Side-chain replacements in a minibinder against an RNA 2',3'-cyclic phosphodiesterase

The target is an RNA 2',3'-cyclic phosphodiesterase from Eubacteriales.

Target sequence: MRLFVAVTLPPIWKDRMDMATYYLRTHTEHCIPTPRGTYHLTLSFIGETDRLRDVIDAMDRVDAAPFTLTSSKIGQFHVKEGDLWWMGMEPTPALLDIQSRLDASLQEAGFDIGGKPYVPHASLARQVVPTPDLDVEELQRLLPPMSFQVNYLTLFRSDWDRGNLFYTPLHRHMLQISTEK

Starting binder: GYTIEELEALVPENHQEAYDALEAIVRYVRDNKLTEAEKDRLETALLRISEQVGGDADPYIVQFYVYAAQ

Here is the predicted structure of the unmutated complex.
Amino acid sequence: MRLFVAVTLPPIWKDRMDMATYYLRTHTEHCIPTPRGTYHLTLSFIGETDRLRDVIDAMDRVDAAPFTLTSSKIGQFHVKEGDLWWMGMEPTPALLDIQSRLDASLQEAGFDIGGKPYVPHASLARQVVPTPDLDVEELQRLLPPMSFQVNYLTLFRSDWDRGNLFYTPLHRHMLQISTEK
Amino acid sequence: GYTIEELEALVPENHQEAYDALEAIVRYVRDNKLTEAEKDRLETALLRISEQVGGDADPYIVQFYVYAAQ
């Protein structure tokens, strides 16, 4: 099974992201918008494994408090044939710490994790070829800075149904204020 | 390991083969110094294969871009 650990986004964020992906669809020669059901912030990409219990145990060893996730500016990775457009996340110390500790826990469990730069983002569309009338400032106004408290991490499996990708939640790791034991 | 010609020739027939091919390309870019022409060839192969995995292409595209800039 193909696994990754992510932060799920609130419905209000997804509503705004749908407005942004609709704007992209109508101001590009081509793009593939991210479906609403697949919006997320990835923390750790594990890939193909049959070691589900070990992944769950690694997630549950991350002893971290709930934290505020804040969206940032829309960005692009400039890719041949069409850009990847995304909503950025503020790389706060809390976000970077929990991401780093999750990678470390997975590495200690024997997964080939880490050594990759972390760019916190949620994809909006791929293969984006803008038309001249695309106004980045107008698009950005559809995605004002948003914040919410992250209370849990989710383990997802990538699944396919009739050629369509979807993500199945397999486990949630609840964040809590550290107890000294 | 793979040569660039072998990576370019990959034609995955299912999702698992596509994921494996993307991993092989990204790993090659990580582990080798490449000319700009070689980067362009592997980028073309990566993007062609990426169509087969939908939104799961994201981590491979990001990793390729990051490693190719090094």

Nothing here is measured: every structure and binding effect is a computed prediction.

1. The first mutant combines Glu43Ser, Val53Ile, Tyr60Phe and Tyr67Ile. Binder Glu43 hydrogen-bonds to the target's Lys80 backbone and Tyr60 to its Arg2, while Val53 and Tyr67 only graze the target. Relative to the parent sequence, the predicted association is weaker. Ser43 has no steady contact, and Phe60, lacking the hydroxyl, rests on target Lys116 instead. The lost hydrogen bonds may outweigh Ile67's new packing on target Pro117.

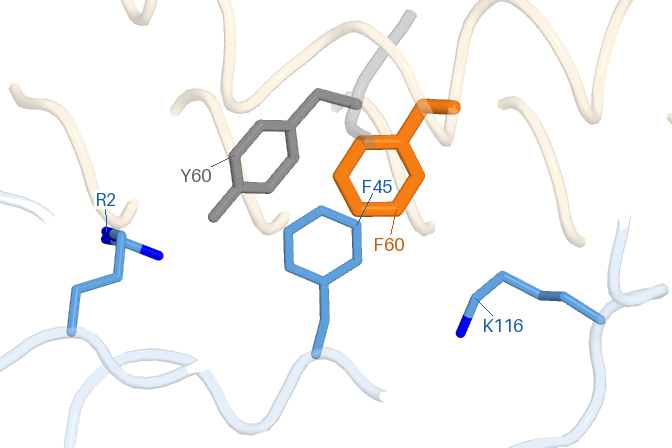
Tyr60Phe beside target Arg2, Phe45 and Lys116, with the old side chain gray, the new one orange and target residues blue. Dashes in these pictures mark polar contacts in a single prediction; the text counts only contacts that most of the models share.

2. Gln63Val changes a helix 4 residue that packs on target Lys116. Computed binding is lower. Valine touches the same lysine, so the contacts don't explain the drop, though its poorer helix propensity could contribute.

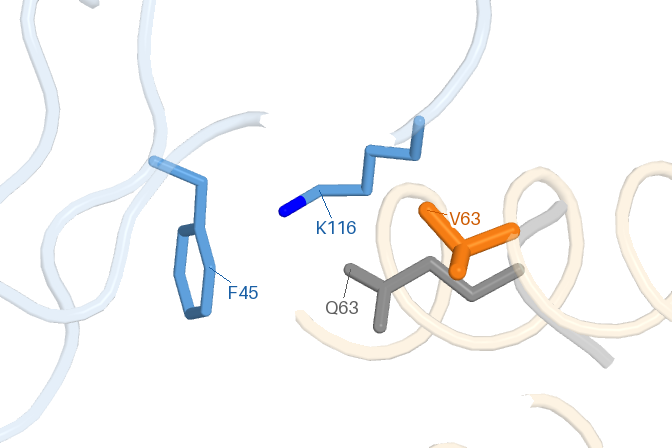
Gln63Val with target Phe45 and Lys116.

3. Next come His15Arg, Glu23Asp, Asp56Met and Tyr65Ala. His15 lies on target Trp160, Asp56 hydrogen-bonds to target Ser158 and Tyr167, Tyr65 brushes target His78, and Glu23 has no steady partner. The set is expected to improve binding, and it becomes the parent sequence. The pose shifts: Met56 packs on target Arg2, Ser158, Asp159 and Trp160, Ala65 settles on target Phe77, and binder Arg27 reaches target Asp112. A flexible nonpolar chain at 56 and less bulk at 65 may seat helix 4 better, but neither is tested alone.

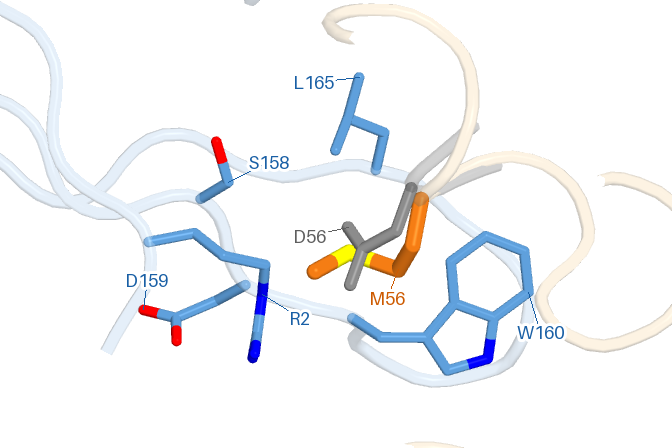
Asp56Met with target Arg2, Ser158, Asp159, Trp160 and Leu165, the old binder overlaid on the new pose.

4. This mutant carries Glu43Arg, Pro59Ser, Ala65Glu and Val66Ala. Glu43 sits against target Val79 and Lys80, Pro59 on target Phe45, and Ala65 and Val66 on target Phe77. It is predicted to underperform the parent sequence badly. No reliable binding geometry emerges, so I can only infer that a positive charge beside the lysine and poorer nonpolar cover for the phenylalanines are unfavorable.

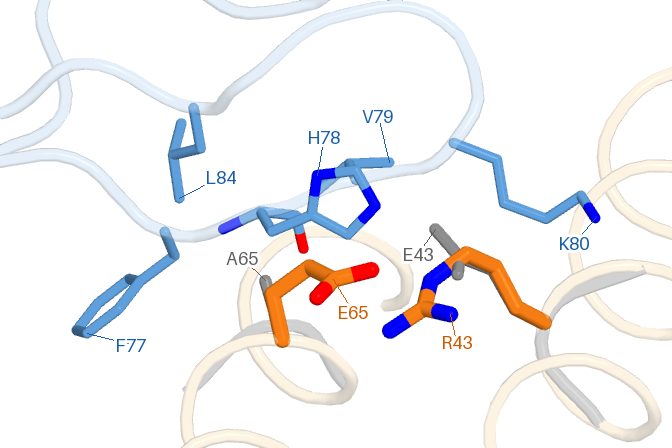
Glu43Arg and Ala65Glu, overlaid on the earlier pose, near target Phe77, Val79 and Lys80.

5. Arg30Ala, Asp58Asn, Pro59Arg and Ile61Val go in together. Arg30 forms a salt bridge with target Asp112, Asp58 forms one with target Arg126, Pro59 rests on target Phe45, and Ile61 skims Arg126. The modelled binder holds the target far less firmly. Its placement is too uncertain to read contacts from, but removing those charge pairs and putting arginine against a nonpolar patch are plausible causes.

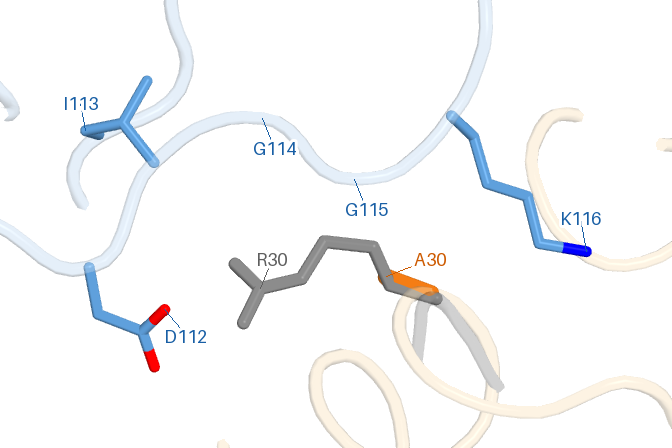
Arg30Ala, overlaid on the earlier pose, beside target Asp112 through Lys116.

6. Gln16Tyr and Tyr19Trp alter helix 2, where Gln16 lightly touches target Arg2 and Glu48, and Tyr19 packs on Arg2. The predicted interaction is much weaker than that of the parent sequence. Both new rings stay by Arg2, but binder Met56 loses its packing on target Arg2, Ser158 and Asp159. The extra bulk may push it out of place.

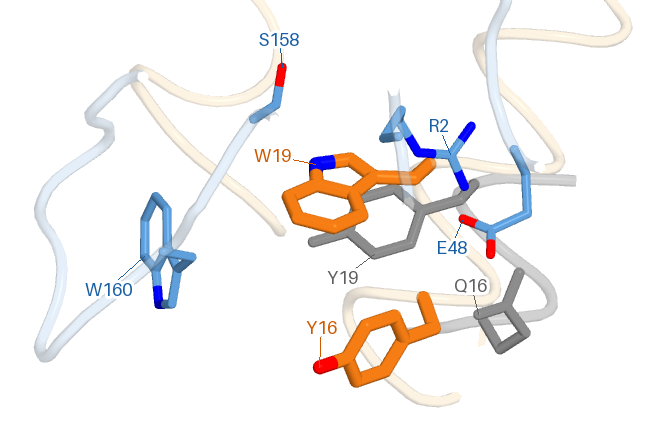
Gln16Tyr and Tyr19Trp with target Arg2, Glu48, Ser158 and Trp160.

7. Pro59Ile alone replaces the proline that rests on target Phe45, early in helix 4. This weakens the computed association. Isoleucine keeps Phe45 and also reaches target Phe4, so extra contact is not enough. Perhaps the larger residue doesn't fit with the rest of the helix as it stands.

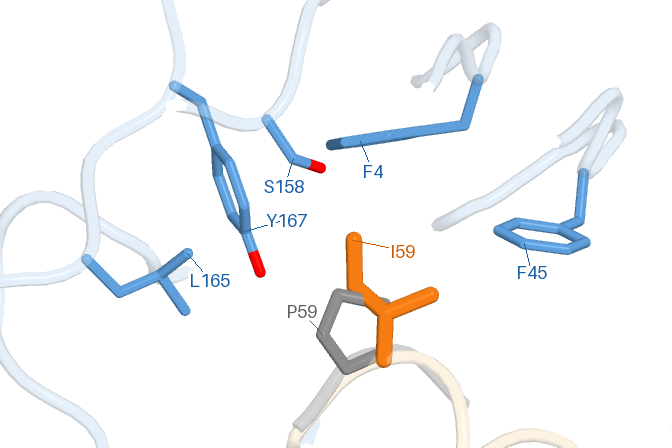
Pro59Ile with target Phe4, Phe45, Ser158, Leu165 and Tyr167.

8. Here Pro59Ile is paired with Val62Ala, about a helical turn away, where valine packs on target Leu84. Predicted binding is higher, and this is the new parent sequence. Ile59 lies on target Phe45 and Ala62 on target Phe77. Binder Asp23 gains a salt bridge to target Arg2 and Tyr19 a hydrogen bond to target Trp160, although Arg27 and Arg30 lose bonds to the target backbone. Only Val62Ala separates this from mutant 7, so the smaller residue probably lets the helix accommodate isoleucine.

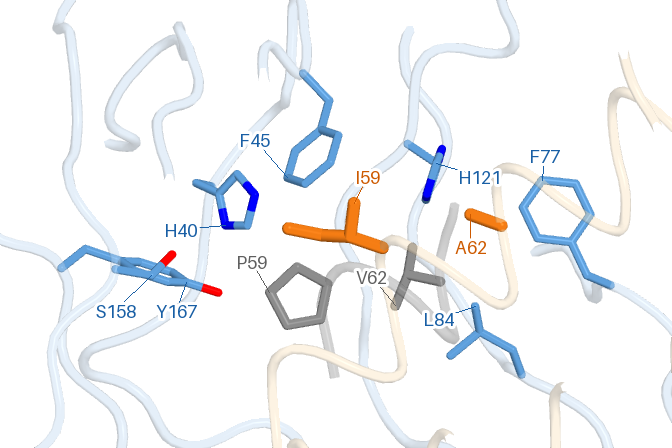
Pro59Ile and Val62Ala with target Phe45, Phe77, Leu84 and His121.

9. The replacements are Arg15Gly, Asp40Asn, Glu51Met and Asp58Asn. Arg15 packs on target Trp160, Glu51 hydrogen-bonds to target Gln127, and Asp40 and Asp58 pair with target Lys80 and Arg126, respectively. They are expected to weaken binding sharply. Gly15 loses contact and Met51 hardly reaches the glutamine. Both asparagines still hydrogen-bond to the aspartates' partners, which suggests that charge matters, though the other replacements could share the blame.

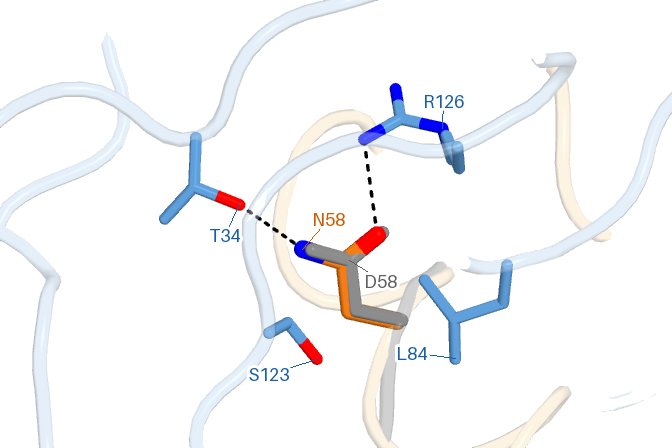
Asp58Asn with target Thr34, Leu84, Ser123 and Arg126.

10. Thr44Asp, Ala45Thr, Ile59Pro and Ala62Pro come as a set. Thr44 hydrogen-bonds to target Lys80, Ala45 has no steady contact, and Ile59 and Ala62 cover target Phe45 and Phe77. This binder is predicted to fall far short of the parent sequence. Asp44 gains a salt bridge to Lys80, but Pro59 no longer holds Phe45 and Pro62 moves to target Leu84. Earlier designs tolerate proline at 59, so I suspect the one at 62, deeper in the helix, of distorting it.

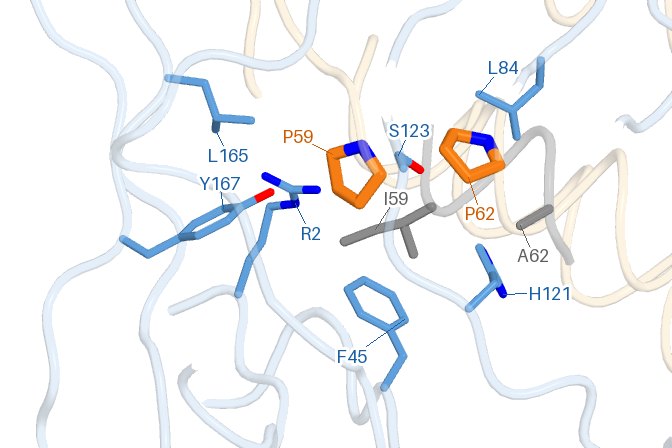
Ile59Pro and Ala62Pro with target Phe45, Leu84, His121 and Ser123.

11. Tyr67Leu changes a residue near the end of helix 4 that only brushes target Gly114. The modelled binder holds the target more firmly and takes over as the parent sequence. Leu67 packs on target Lys116, as binder Gln63 now does, and binder Arg30 rests on target Gly115. Leucine likely fits the nonpolar stem of the lysine better than the large ring does.

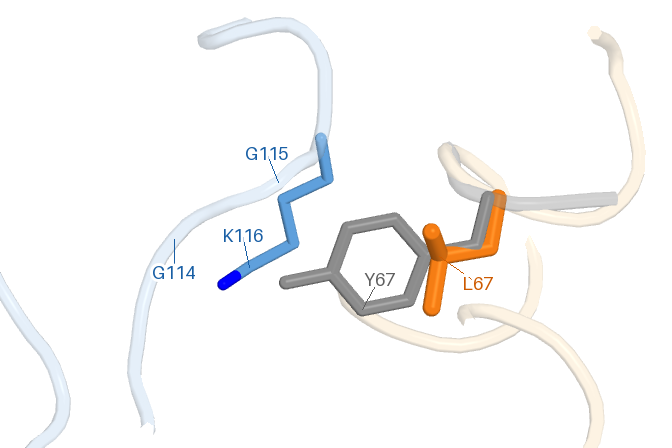
Tyr67Leu with target Gly114, Gly115 and Lys116.

12. Ala65Gln lengthens a side chain that sits on target Phe77. The computed interaction is weaker than that of the parent sequence. Glutamine keeps Phe77 and adds target Val79, but binder Ile61 loses that valine. A polar side chain seems to displace a better nonpolar contact.

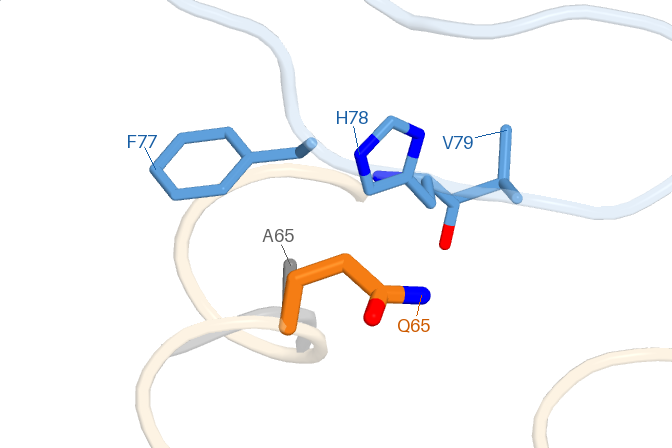
Ala65Gln with target Phe77, His78 and Val79.

13. This mutant has Asp23Glu, Gly54Ser, Tyr60Leu and Leu67Val. Asp23 and Tyr60 both bond to target Arg2, the Gly54 backbone bonds to target Arg126, and Leu67 packs on target Lys116. The predicted association weakens greatly. Glu23 keeps the salt bridge and Val67 the packing, but Leu60 and Ser54 lose their hydrogen bonds. Binder Asp20 also ends up near the like-charged target Glu48. Any of these last changes may contribute.

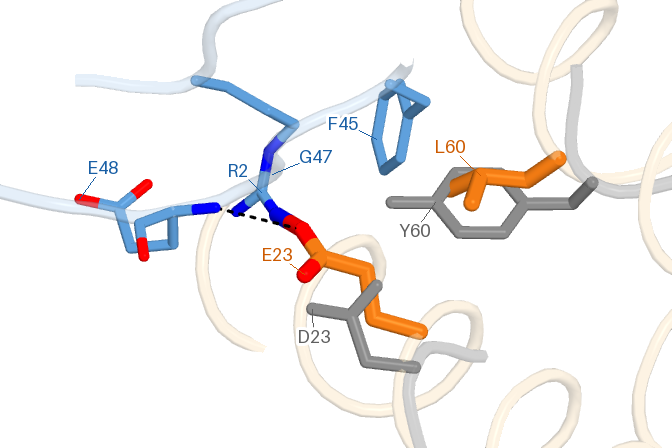
Asp23Glu and Tyr60Leu with target Arg2, Phe45, Gly47 and Glu48.

14. Arg27Ile and Ile61Met replace a salt-bridge partner of target Asp112 and a residue packed on target Val79 and Leu84. Computed binding is much lower. Ile27 makes no lasting contact, Met61 keeps only Val79, and binder Glu51 loses target Gln127. Both the lost charge pair and the looser packing probably cost something.

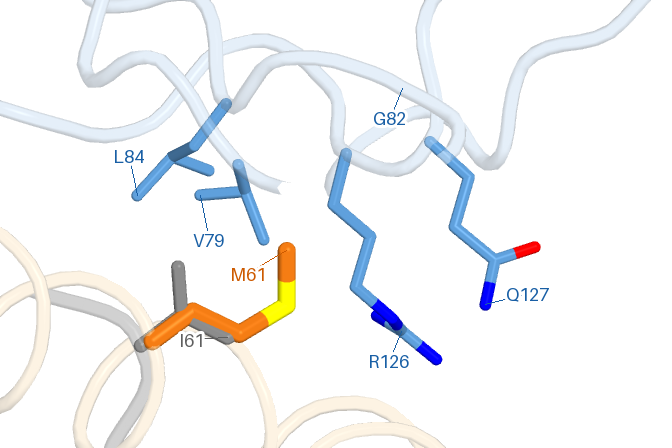
Ile61Met with target Val79, Leu84, Arg126 and Gln127.

15. Ala62Val restores the original residue where alanine rests on target Phe77. It is expected to weaken binding severely. Valine touches target Phe77, Leu84 and His121, yet binder Met56, Asp58 and Ile61 each lose some packing. It appears to act as a wedge when Ile59 is present, consistent with mutants 7 and 8.

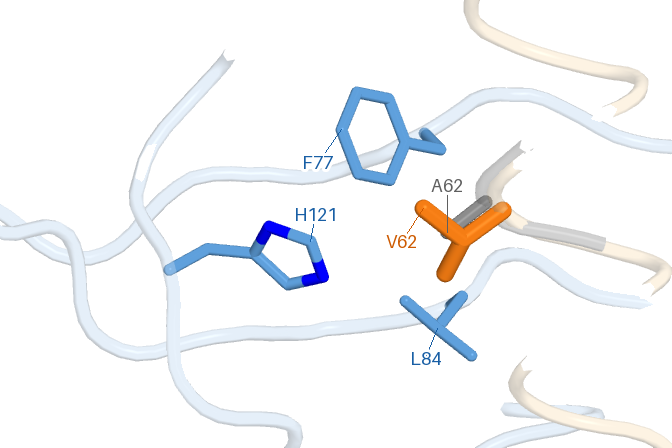
Ala62Val with target Phe77, Leu84 and His121.

16. Arg15Ala, Asp23Asn, Arg30Lys and Ile59Val are combined. The old residues pack on target Trp160, pair with target Arg2, pair with target Asp112 and pack on target Phe45, respectively. The mutant is predicted to trail the parent sequence by a wide margin. Val59 keeps its contact, but Ala15 and Asn23 disengage, and Lys30 touches target Gly115 without the salt bridge. Helix 2 likely loses much of its anchoring.

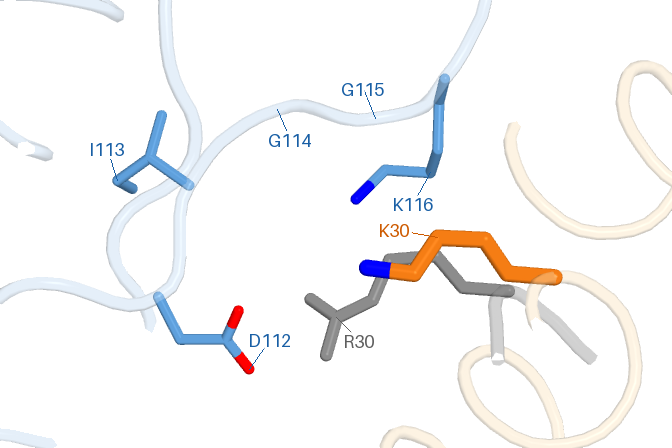
Arg30Lys beside target Asp112 through Lys116.

17. Leu47Gln and Gly55Glu change a leucine packed on target Val79 and Lys80, and a glycine just within reach of target Arg126, Trp160 and Leu165. The modelled binder holds the target far less firmly. Gln47 trades packing for a hydrogen bond to the Lys80 backbone, binder Asp40 loses its backbone bond there, and Glu55 lies on target Pro35. Lost nonpolar contact and crowding at the start of helix 4 are both possible causes.

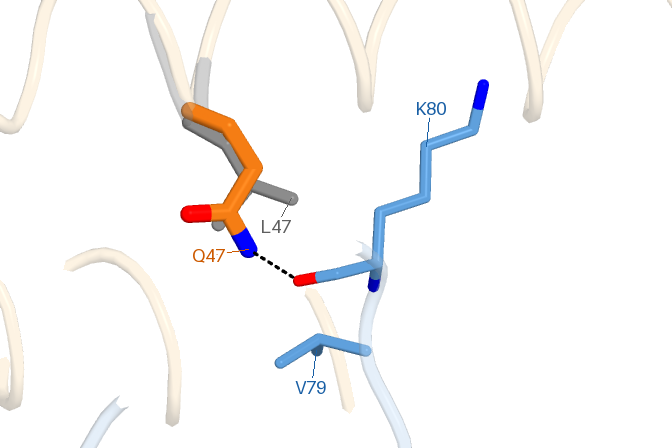
Leu47Gln with target Val79 and Lys80.

The best design is mutant 11, which carries His15Arg, Glu23Asp, Asp56Met, Pro59Ile, Val62Ala, Tyr65Ala and Tyr67Leu. It has a confidently modelled interface and is predicted to bind far better than the starting binder.

Final binder: GYTIEELEALVPENRQEAYDALDAIVRYVRDNKLTEAEKDRLETALLRISEQVGGMADIYIAQFAVLAAQ

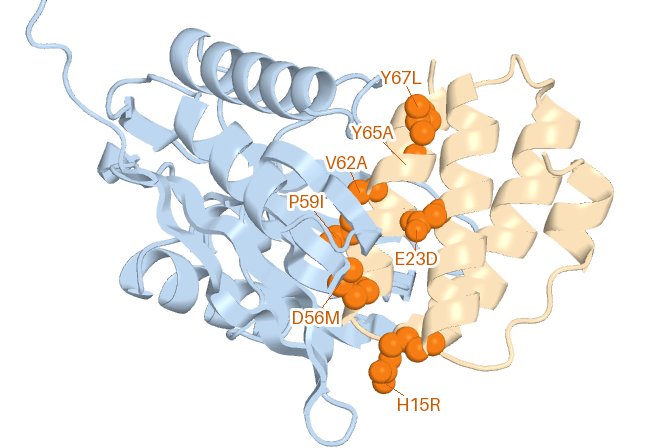
The final complex, with the target pale blue, the binder pale orange and side chains that differ from the start as orange spheres.

For this target, the predictions favor a closely fitted, largely nonpolar face on binder helix 4. Met56 and Ile59 cover target Phe45, Ile61 meets target Val79 and Leu84, and Leu67 and Gln63 lie along target Lys116. Against target Phe77, alanine is preferred at 65 and, when 59 is isoleucine, at 62.

Around that face they favor complementary charges and hydrogen bonds, though this evidence comes from combined replacements. Binder Asp23 and Tyr60 meet target Arg2, Arg27 and Arg30 meet target Asp112, and Asp58 meets target Arg126. Binder Asp40, Glu43, Thr44 and Leu47 surround target Lys80, while Arg15 and Tyr19 engage target Trp160.

They disfavor neutralizing those charges, enlarging the binder's residues at 16 and 19 together, putting proline at 62 or valine at 63, and adding bulk that gains a contact by displacing its neighbors.